Designing a minibinder against a TIGR02301 family protein

The target is a TIGR02301 family protein from Acetobacteraceae.

Target sequence: MAYIQRFLAGSALALAVALPAAAQTCLQPAEHAAMAVRALQSQLMVAALSCNQHDDYNAFVTRHQRDLGTAWRNLTGHFRRVHGGRAQREMDGYITTLANAQSQEGIRQGSHFCQNVAPLFQQALSQSGMAALASLSLEQKVLNPYGAEACPAPATRSAQATPRRSTPDQPAPQTQVAIR

Starting binder sequence: SRKELIREAARRAVAAIDRISSDKKLRKAARSLLGDDDGDDVTEESFEKGVDSLLKLIDELGDDSDEGARIRLRLKIALYEAQDIVFIAKYILD

The two are predicted to dock like this:
Amino acid sequence: MAYIQRFLAGSALALAVALPAAAQTCLQPAEHAAMAVRALQSQLMVAALSCNQHDDYNAFVTRHQRDLGTAWRNLTGHFRRVHGGRAQREMDGYITTLANAQSQEGIRQGSHFCQNVAPLFQQALSQSGMAALASLSLEQKVLNPYGAEACPAPATRSAQATPRRSTPDQPAPQTQVAIR
Amino acid sequence: SRKELIREAARRAVAAIDRISSDKKLRKAARSLLGDDDGDDVTEESFEKGVDSLLKLIDELGDDSDEGARIRLRLKIALYEAQDIVFIAKYILD
Repeated sequence: MAYIQRFLAGSALALAVALPAAAQTCLQPAEHAAMAVRALQSQLMVAALSCNQHDDYNAFVTRHQRDLGTAWRNLTGHFRRVHGGRAQREMDGYITTLANAQSQEGIRQGSHFCQNVAPLFQQALSQSGMAALASLSLEQKVLNPYGAEACPAPATRSAQATPRRSTPDQPAPQTQVAIR
Repeated sequence: SRKELIREAARRAVAAIDRISSDKKLRKAARSLLGDDDGDDVTEESFEKGVDSLLKLIDELGDDSDEGARIRLRLKIALYEAQDIVFIAKYILD
């Protein structure tokens, strides 16, 4: 929402209300990292099931269980912030859409998928910490069909002609399958 | 609480299976994850055993087509999602 409508008889009010909806739809830094980690976890789950890599998947979840829990909480927080009372339904829908998109992309790659995704397990197992997992996901361009972009970095306010709006009205960042 | 997260994971698994498959045996087995009226409270152990049984039932669905394989993959993903929630529950609750 760019603004709030109000009925005020006989008054001219300056409406400076366009702000909250745009800020709430982008991914704050912790949410952006959590989204990237969730996409990575989902991709590894798809790979484990499609390529019979269950032991590697179990090792990944075991090694990173603290960070995966943090990612889940921060992802839940994002959906609560954006969707309010609909958060659980919207998050469940996103998780399902994410896994389906990744599994369909794996099917499209055919016999190359398991070869392309195999290095991702060792790369993920070698990471330590939330930021490293998130960076791996983004650097490897793990497929994530989520529609929102990262919030712009905070900047010193200046007399610009418009607020910085480089990303919220644009299509979501789309990662190609970076897993070879 | 952990028990609430396990129940939430079970509800998510049941809902996902209902959306993906019309197989009555699979749906009935999925609902048992929620516990019986006459049984004990749902525990991590009973949930894990229920998921293992469901994974075996999914393998038995027996449609060798590409569509059958996609359906089985989607069902297994839903179970892994639920299982992961339970596995990391203490870090979700932090």

All structures and binding changes described here are predictions from a computational model, not experimental observations.

The starting design is the current lead. What happens when its helix 4 receives I92V?

Result: Computed binding goes down sharply. The binder's I92 rests against the target's W72, whereas valine, shorter by a carbon, meets the target's G69 instead. Losing nonpolar contact with the broad tryptophan ring probably contributes, and new packing between binder R12 and target D92 does not compensate.

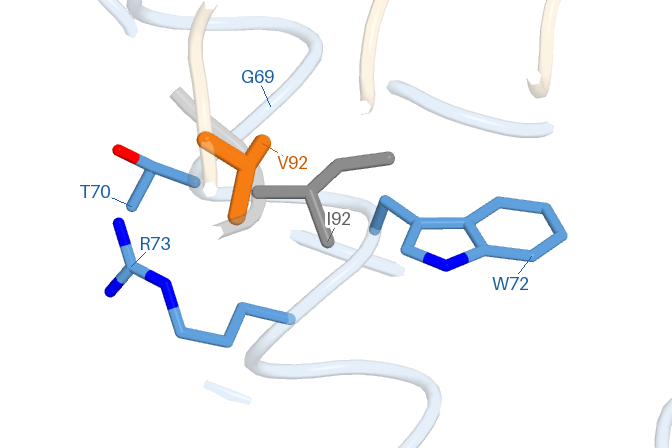
I92V near target G69, T70, W72 and R73, with the old side chain gray, the new one orange and target residues blue. Dashes in these pictures mark polar contacts in a single prediction; the description keeps to bonds found in a majority of the models.

How does a mutant with Y80I and D84K, both in helix 4, fare?

Result: There is a large drop in computed binding, and the binder cannot be placed reliably on the target. In the current lead, Y80 lies against target M45, L49 and Y57 and hydrogen-bonds to H54, while binder D84 hydrogen-bonds to target Q41 and Y57. Lysine reverses the charge and cannot accept hydrogen bonds as aspartate does, a plausible cost, though the mutations are not tested separately here.

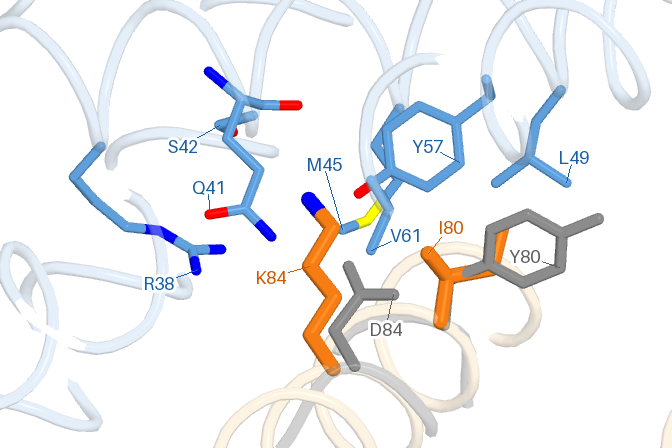
Y80I and D84K laid onto the earlier design's pose, near target Q41, M45, L49 and Y57.

What do the helix 4 mutations E81D and Y91F do together?

Result: Computed binding goes down. Binder E81 touches target M45 and I95; the shorter aspartate keeps M45, loses I95 and forms a salt bridge with target R38. Binder Y91 lies along target Q65 and R66 and has a backbone hydrogen bond with R73, but phenylalanine retains only Q65. Either loss could outweigh the new salt bridge.

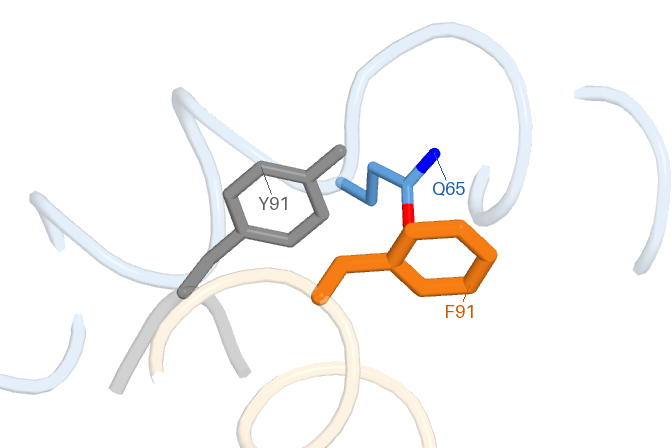
Y91F beside target Q65, with the old binder laid onto the new pose.

What is the effect of Y80L alone?

Result: It sends computed binding far down. Leucine still meets target M45 and L49, but gives up the contact with Y57 and the hydrogen bond to H54. Elsewhere, binder E8 loses its hydrogen bond to target Q88, and binder F87 parts from target T62. The cost may therefore reflect a wider change in fit as well as the missing ring.

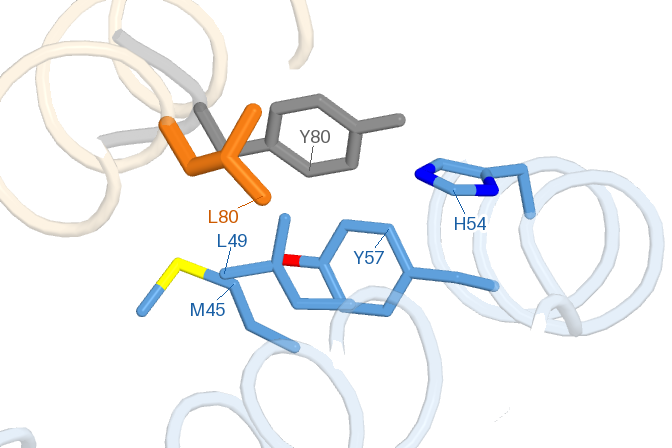
Y80L among target M45, L49, H54 and Y57.

How does the binder respond to E81F?

Result: Computed binding falls steeply. Phenylalanine keeps the glutamate's contact with target I95 but exchanges M45 for W72. Binder I88 also gains contact with that tryptophan, while binder R12 loses it and binder F87 loses target T62. A bulky, uncharged ring here seems to disturb the packing of its neighbors.

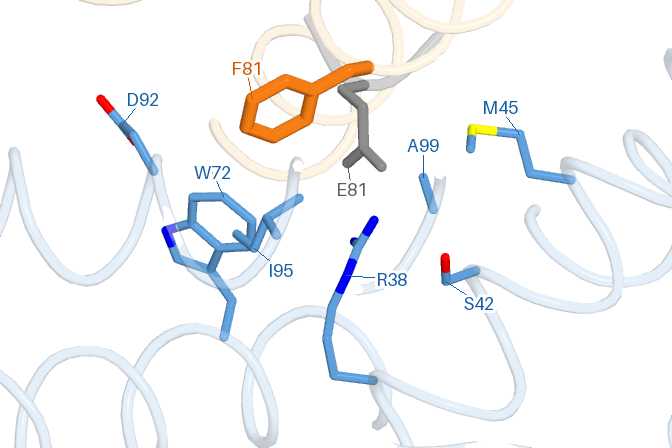
E81F with surrounding target residues including R38, M45, W72 and I95.

What follows from combining R74H and I88L in helix 4?

Result: Computed binding goes up, and this mutant becomes the current lead. Binder R74 only grazes target N100, whereas histidine sits against it and hydrogen-bonds to both N100 and S103. Binder L88 meets target Q65 and L68, just as isoleucine does. The contacts suggest that a compact polar ring suits the asparagine and serine, but leucine's different shape may also help, so neither mutation can take sole credit.

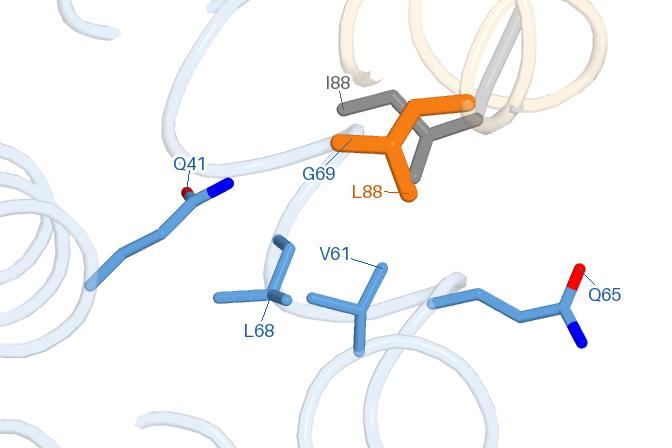
I88L near target Q41, V61, Q65, L68 and G69.

With H74 and L88 now in the binder, what does Y80I do?

Result: Computed binding stays about level, and the current lead keeps Y80. Isoleucine holds on to target M45 and L49 but loses H54, hydrogen bond included. Binder I77 gains target M45, while binder H74 and E81 lose packing against target N100 and I95, respectively. The H54 hydrogen bond thus appears dispensable here. The contacts do not clearly explain why Y80L costs so much more, although that mutation is made in a different background.

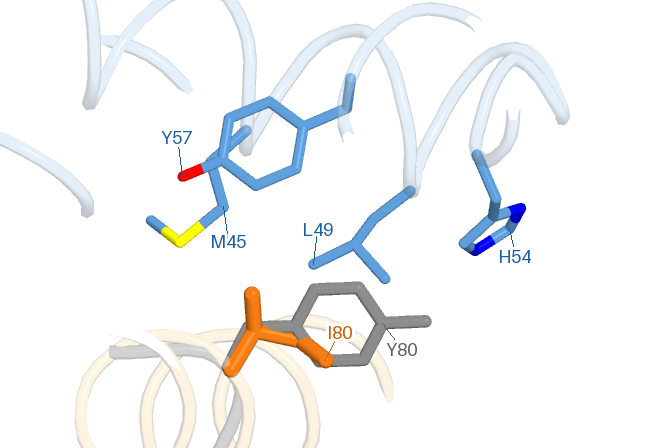
Y80I among target M45, L49, H54 and Y57.

How does a mutant carrying H74Q and L88I compare with the current lead?

Result: Its computed binding goes down. Glutamine preserves the hydrogen bond to target N100, but not the packing there or the bond to S103. The restored isoleucine touches target L68 without Q65, and binder E8 loses its hydrogen bond to target Q88. This supports keeping H74 and L88 in the binder, again without separating their contributions.

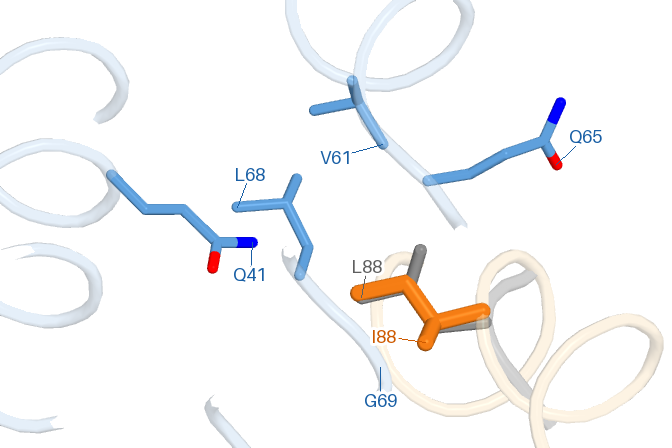
L88I near target Q41, V61, Q65, L68 and G69.

What happens with Y80W?

Result: Computed binding rises, making this mutant the current lead, with H74 and L88 carried along. Tryptophan keeps the tyrosine's packing against target M45, L49 and H54 and extends it to A48 and Y57. The hydrogen bond to H54 disappears, so broader coverage of this largely nonpolar patch appears to be worth more than that bond.

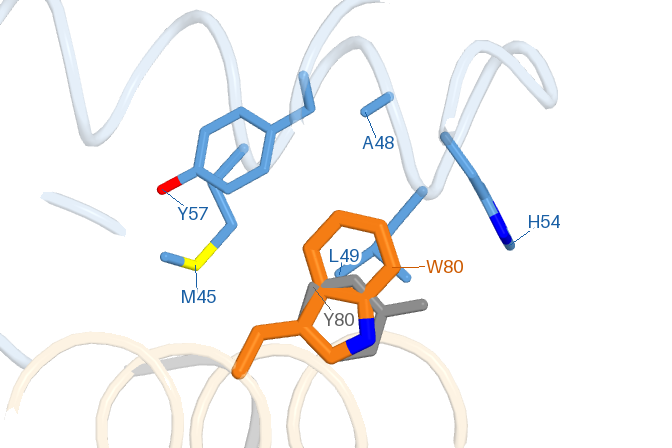
Y80W among target M45, A48, L49, H54 and Y57.

What comes of D66P in helix 4 together with D94Q in the binder's terminal loop?

Result: Computed binding is essentially unchanged, and neither mutation is kept. Binder position 66 has no lasting contact with the target as either aspartate or proline. Binder D94 just brushes target R73, and Q94 forms a backbone hydrogen bond with it. A bond at a chain end, which is often mobile and exposed to water, may add little.

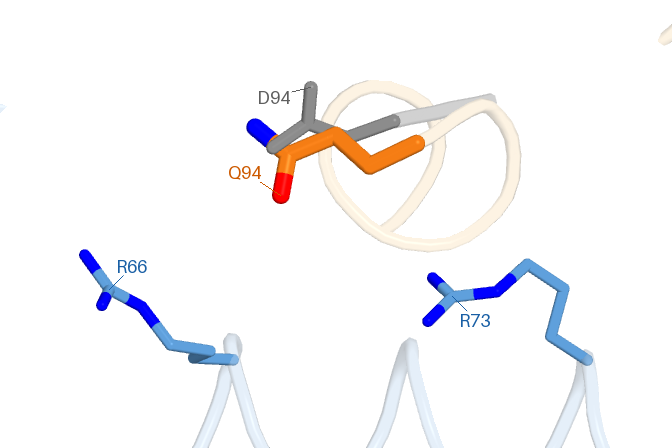
D94Q near target R66 and R73.

How do W80P and I92H, both in helix 4, affect the design?

Result: They drive computed binding far down, leaving no trustworthy model of the complex. In the current lead, W80 covers the target patch around M45 and Y57, and binder I92 meets target G69 and W72. Proline removes the large ring and tends to break a helix from within, while histidine brings polarity to a nonpolar contact. Either could be responsible.

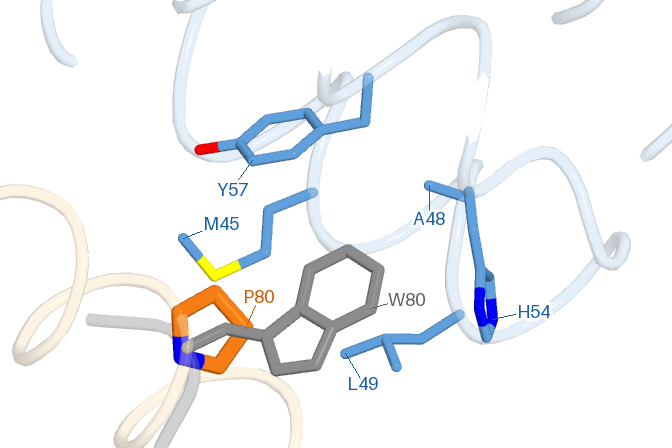
W80P laid onto the earlier design's pose, among target M45, A48, L49, H54 and Y57.

What about H74R paired with I77F, a turn further along helix 4?

Result: Computed binding holds roughly steady, so the current lead stays. Binder I77 touches target L49 and A99, and phenylalanine adds S42, M45 and V46. Arginine, however, loses the histidine's hydrogen bonds to target N100 and S103. Binder L73 also gains target S50, while binder E81 loses target M45. Gains and losses may cancel, but I77F is not tested alone.

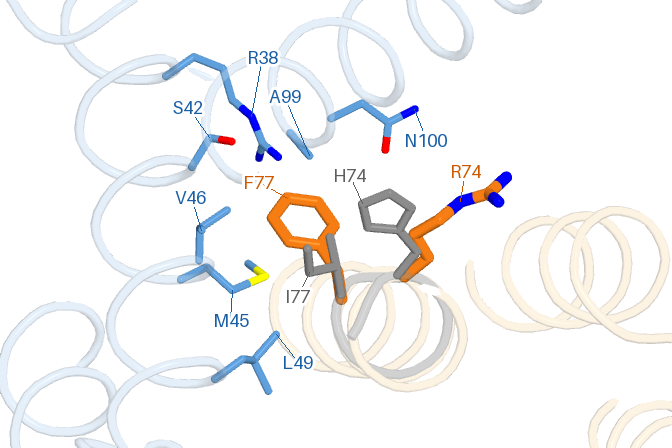
I77F and H74R near target S42, M45, V46, L49, A99 and N100.

Where do the helix 4 mutations L73V and E81H leave the design?

Result: Computed binding drops a long way, and no dependable bound arrangement emerges. In the current lead, L73 leans on target L49, while binder E81 forms a salt bridge with target R38 and touches M45. Valine has less reach and favors helices less than leucine, and histidine lacks the negative charge that pairs with arginine. Both explanations remain inferences.

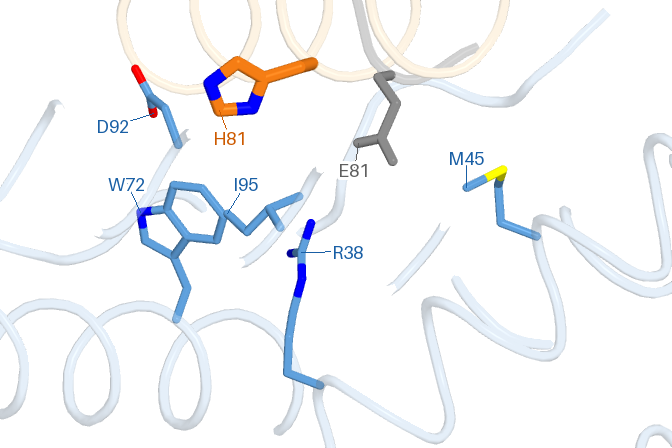
E81H near target R38, M45, W72, D92 and I95.

What is the outcome of R12S in helix 1 with I92T in helix 4?

Result: This pair brings computed binding down. Binder R12 lies against target W72 and forms a salt bridge with D92, whereas the small serine makes no stable target contact. Threonine preserves the isoleucine's contacts with target G69 and W72, though with a more polar surface. Both changes may cost something, despite a new backbone hydrogen bond between binder F87 and target Q65.

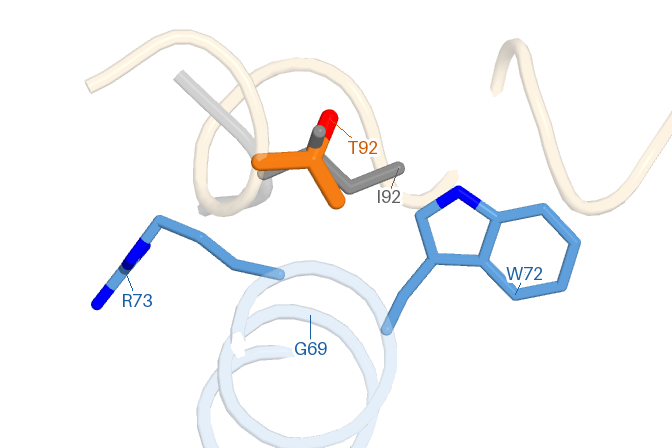
I92T beside target G69, W72 and R73.

How does E81Y fare on its own?

Result: Computed binding goes down. Tyrosine rests against target R38 and I95 and hydrogen-bonds to W72, but the salt bridge to R38 and the contact with M45 are gone. Binder R12 trades its packing against target W72 for Q88 and D92, and binder H74 loses its bond to target S103. As with E81F, an aromatic ring seems to displace the binder's arginine from the tryptophan.

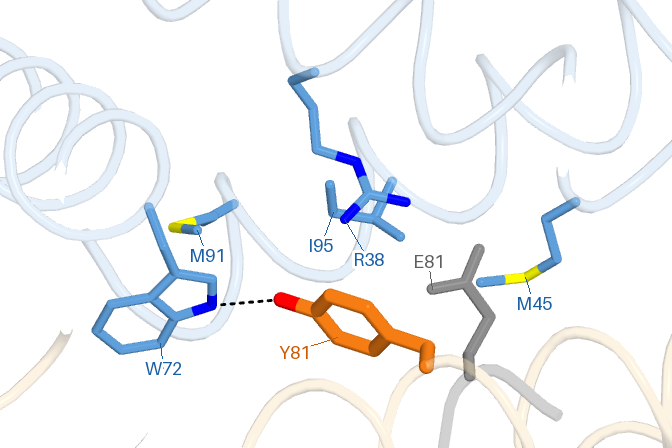
E81Y near target R38, M45, W72, M91 and I95.

What happens when R70A in helix 4 accompanies the loop mutation D94Q?

Result: Computed binding hardly moves, and the mutations are not adopted. Alanine gives up the arginine's contact with target I107, while binder position 94 only skims target R73 before and after. Since D94Q also appears in another neutral mutant, the simplest reading is that the I107 contact contributes little.

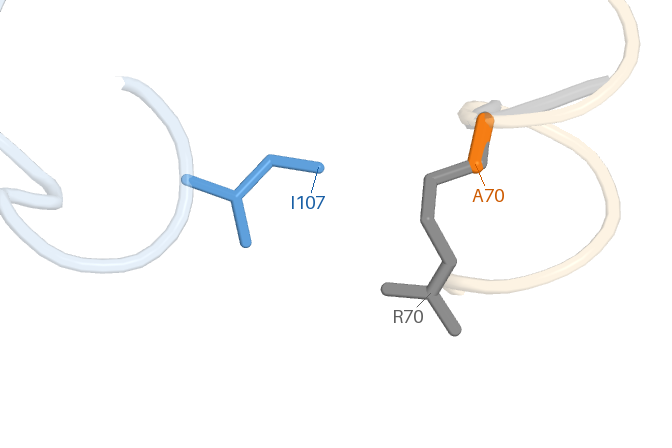
R70A beside target I107.

The best design overall is the current lead, carrying R74H, Y80W and I88L. Its computed binding is far above that of the starting design, and its interface is predicted with confidence.

Final binder sequence: SRKELIREAARRAVAAIDRISSDKKLRKAARSLLGDDDGDDVTEESFEKGVDSLLKLIDELGDDSDEGARIRLHLKIALWEAQDIVFLAKYILD

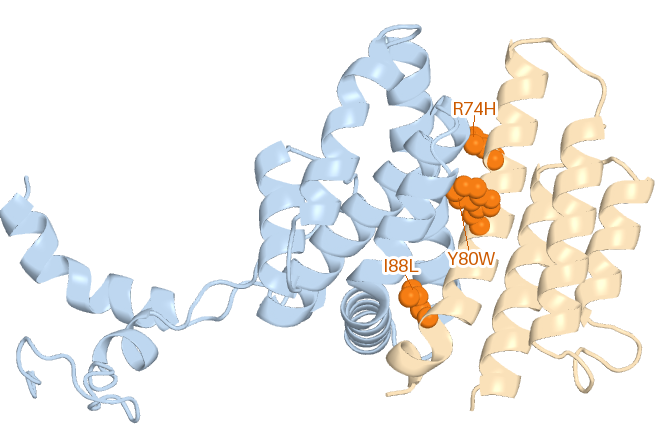
The whole final complex, with the target pale blue, the binder pale orange and the side chains changed by R74H, Y80W and I88L as orange spheres.

Against this target, the predictions favor an interface carried by the binder's helix 4, with R12 from helix 1 reaching target W72 and D92. Binder position 80 does best with tryptophan, spread over target M45, A48, L49, H54 and Y57. Histidine at binder position 74, bonding to target N100 and S103, is favored together with leucine at 88. Glutamate is preferred at binder position 81, beside target R38 and M45, and a nonpolar side chain with isoleucine's reach at 92, beside target W72. The favored design also keeps D84 as a hydrogen-bond partner for target Q41 and Y57, and nonpolar or aromatic residues at binder positions 73, 77, 85, 87 and 91, although none of these is tested alone.

Binder positions 66, 70 and 94 appear tolerant of the changes tried. The predictions argue against aromatic rings at 81, valine at 92 and, at least in the starting background, leucine at 80. Less certainly, because the evidence comes from paired mutations, they also disfavor proline at 80, lysine at 84 and removing the arginine at 12.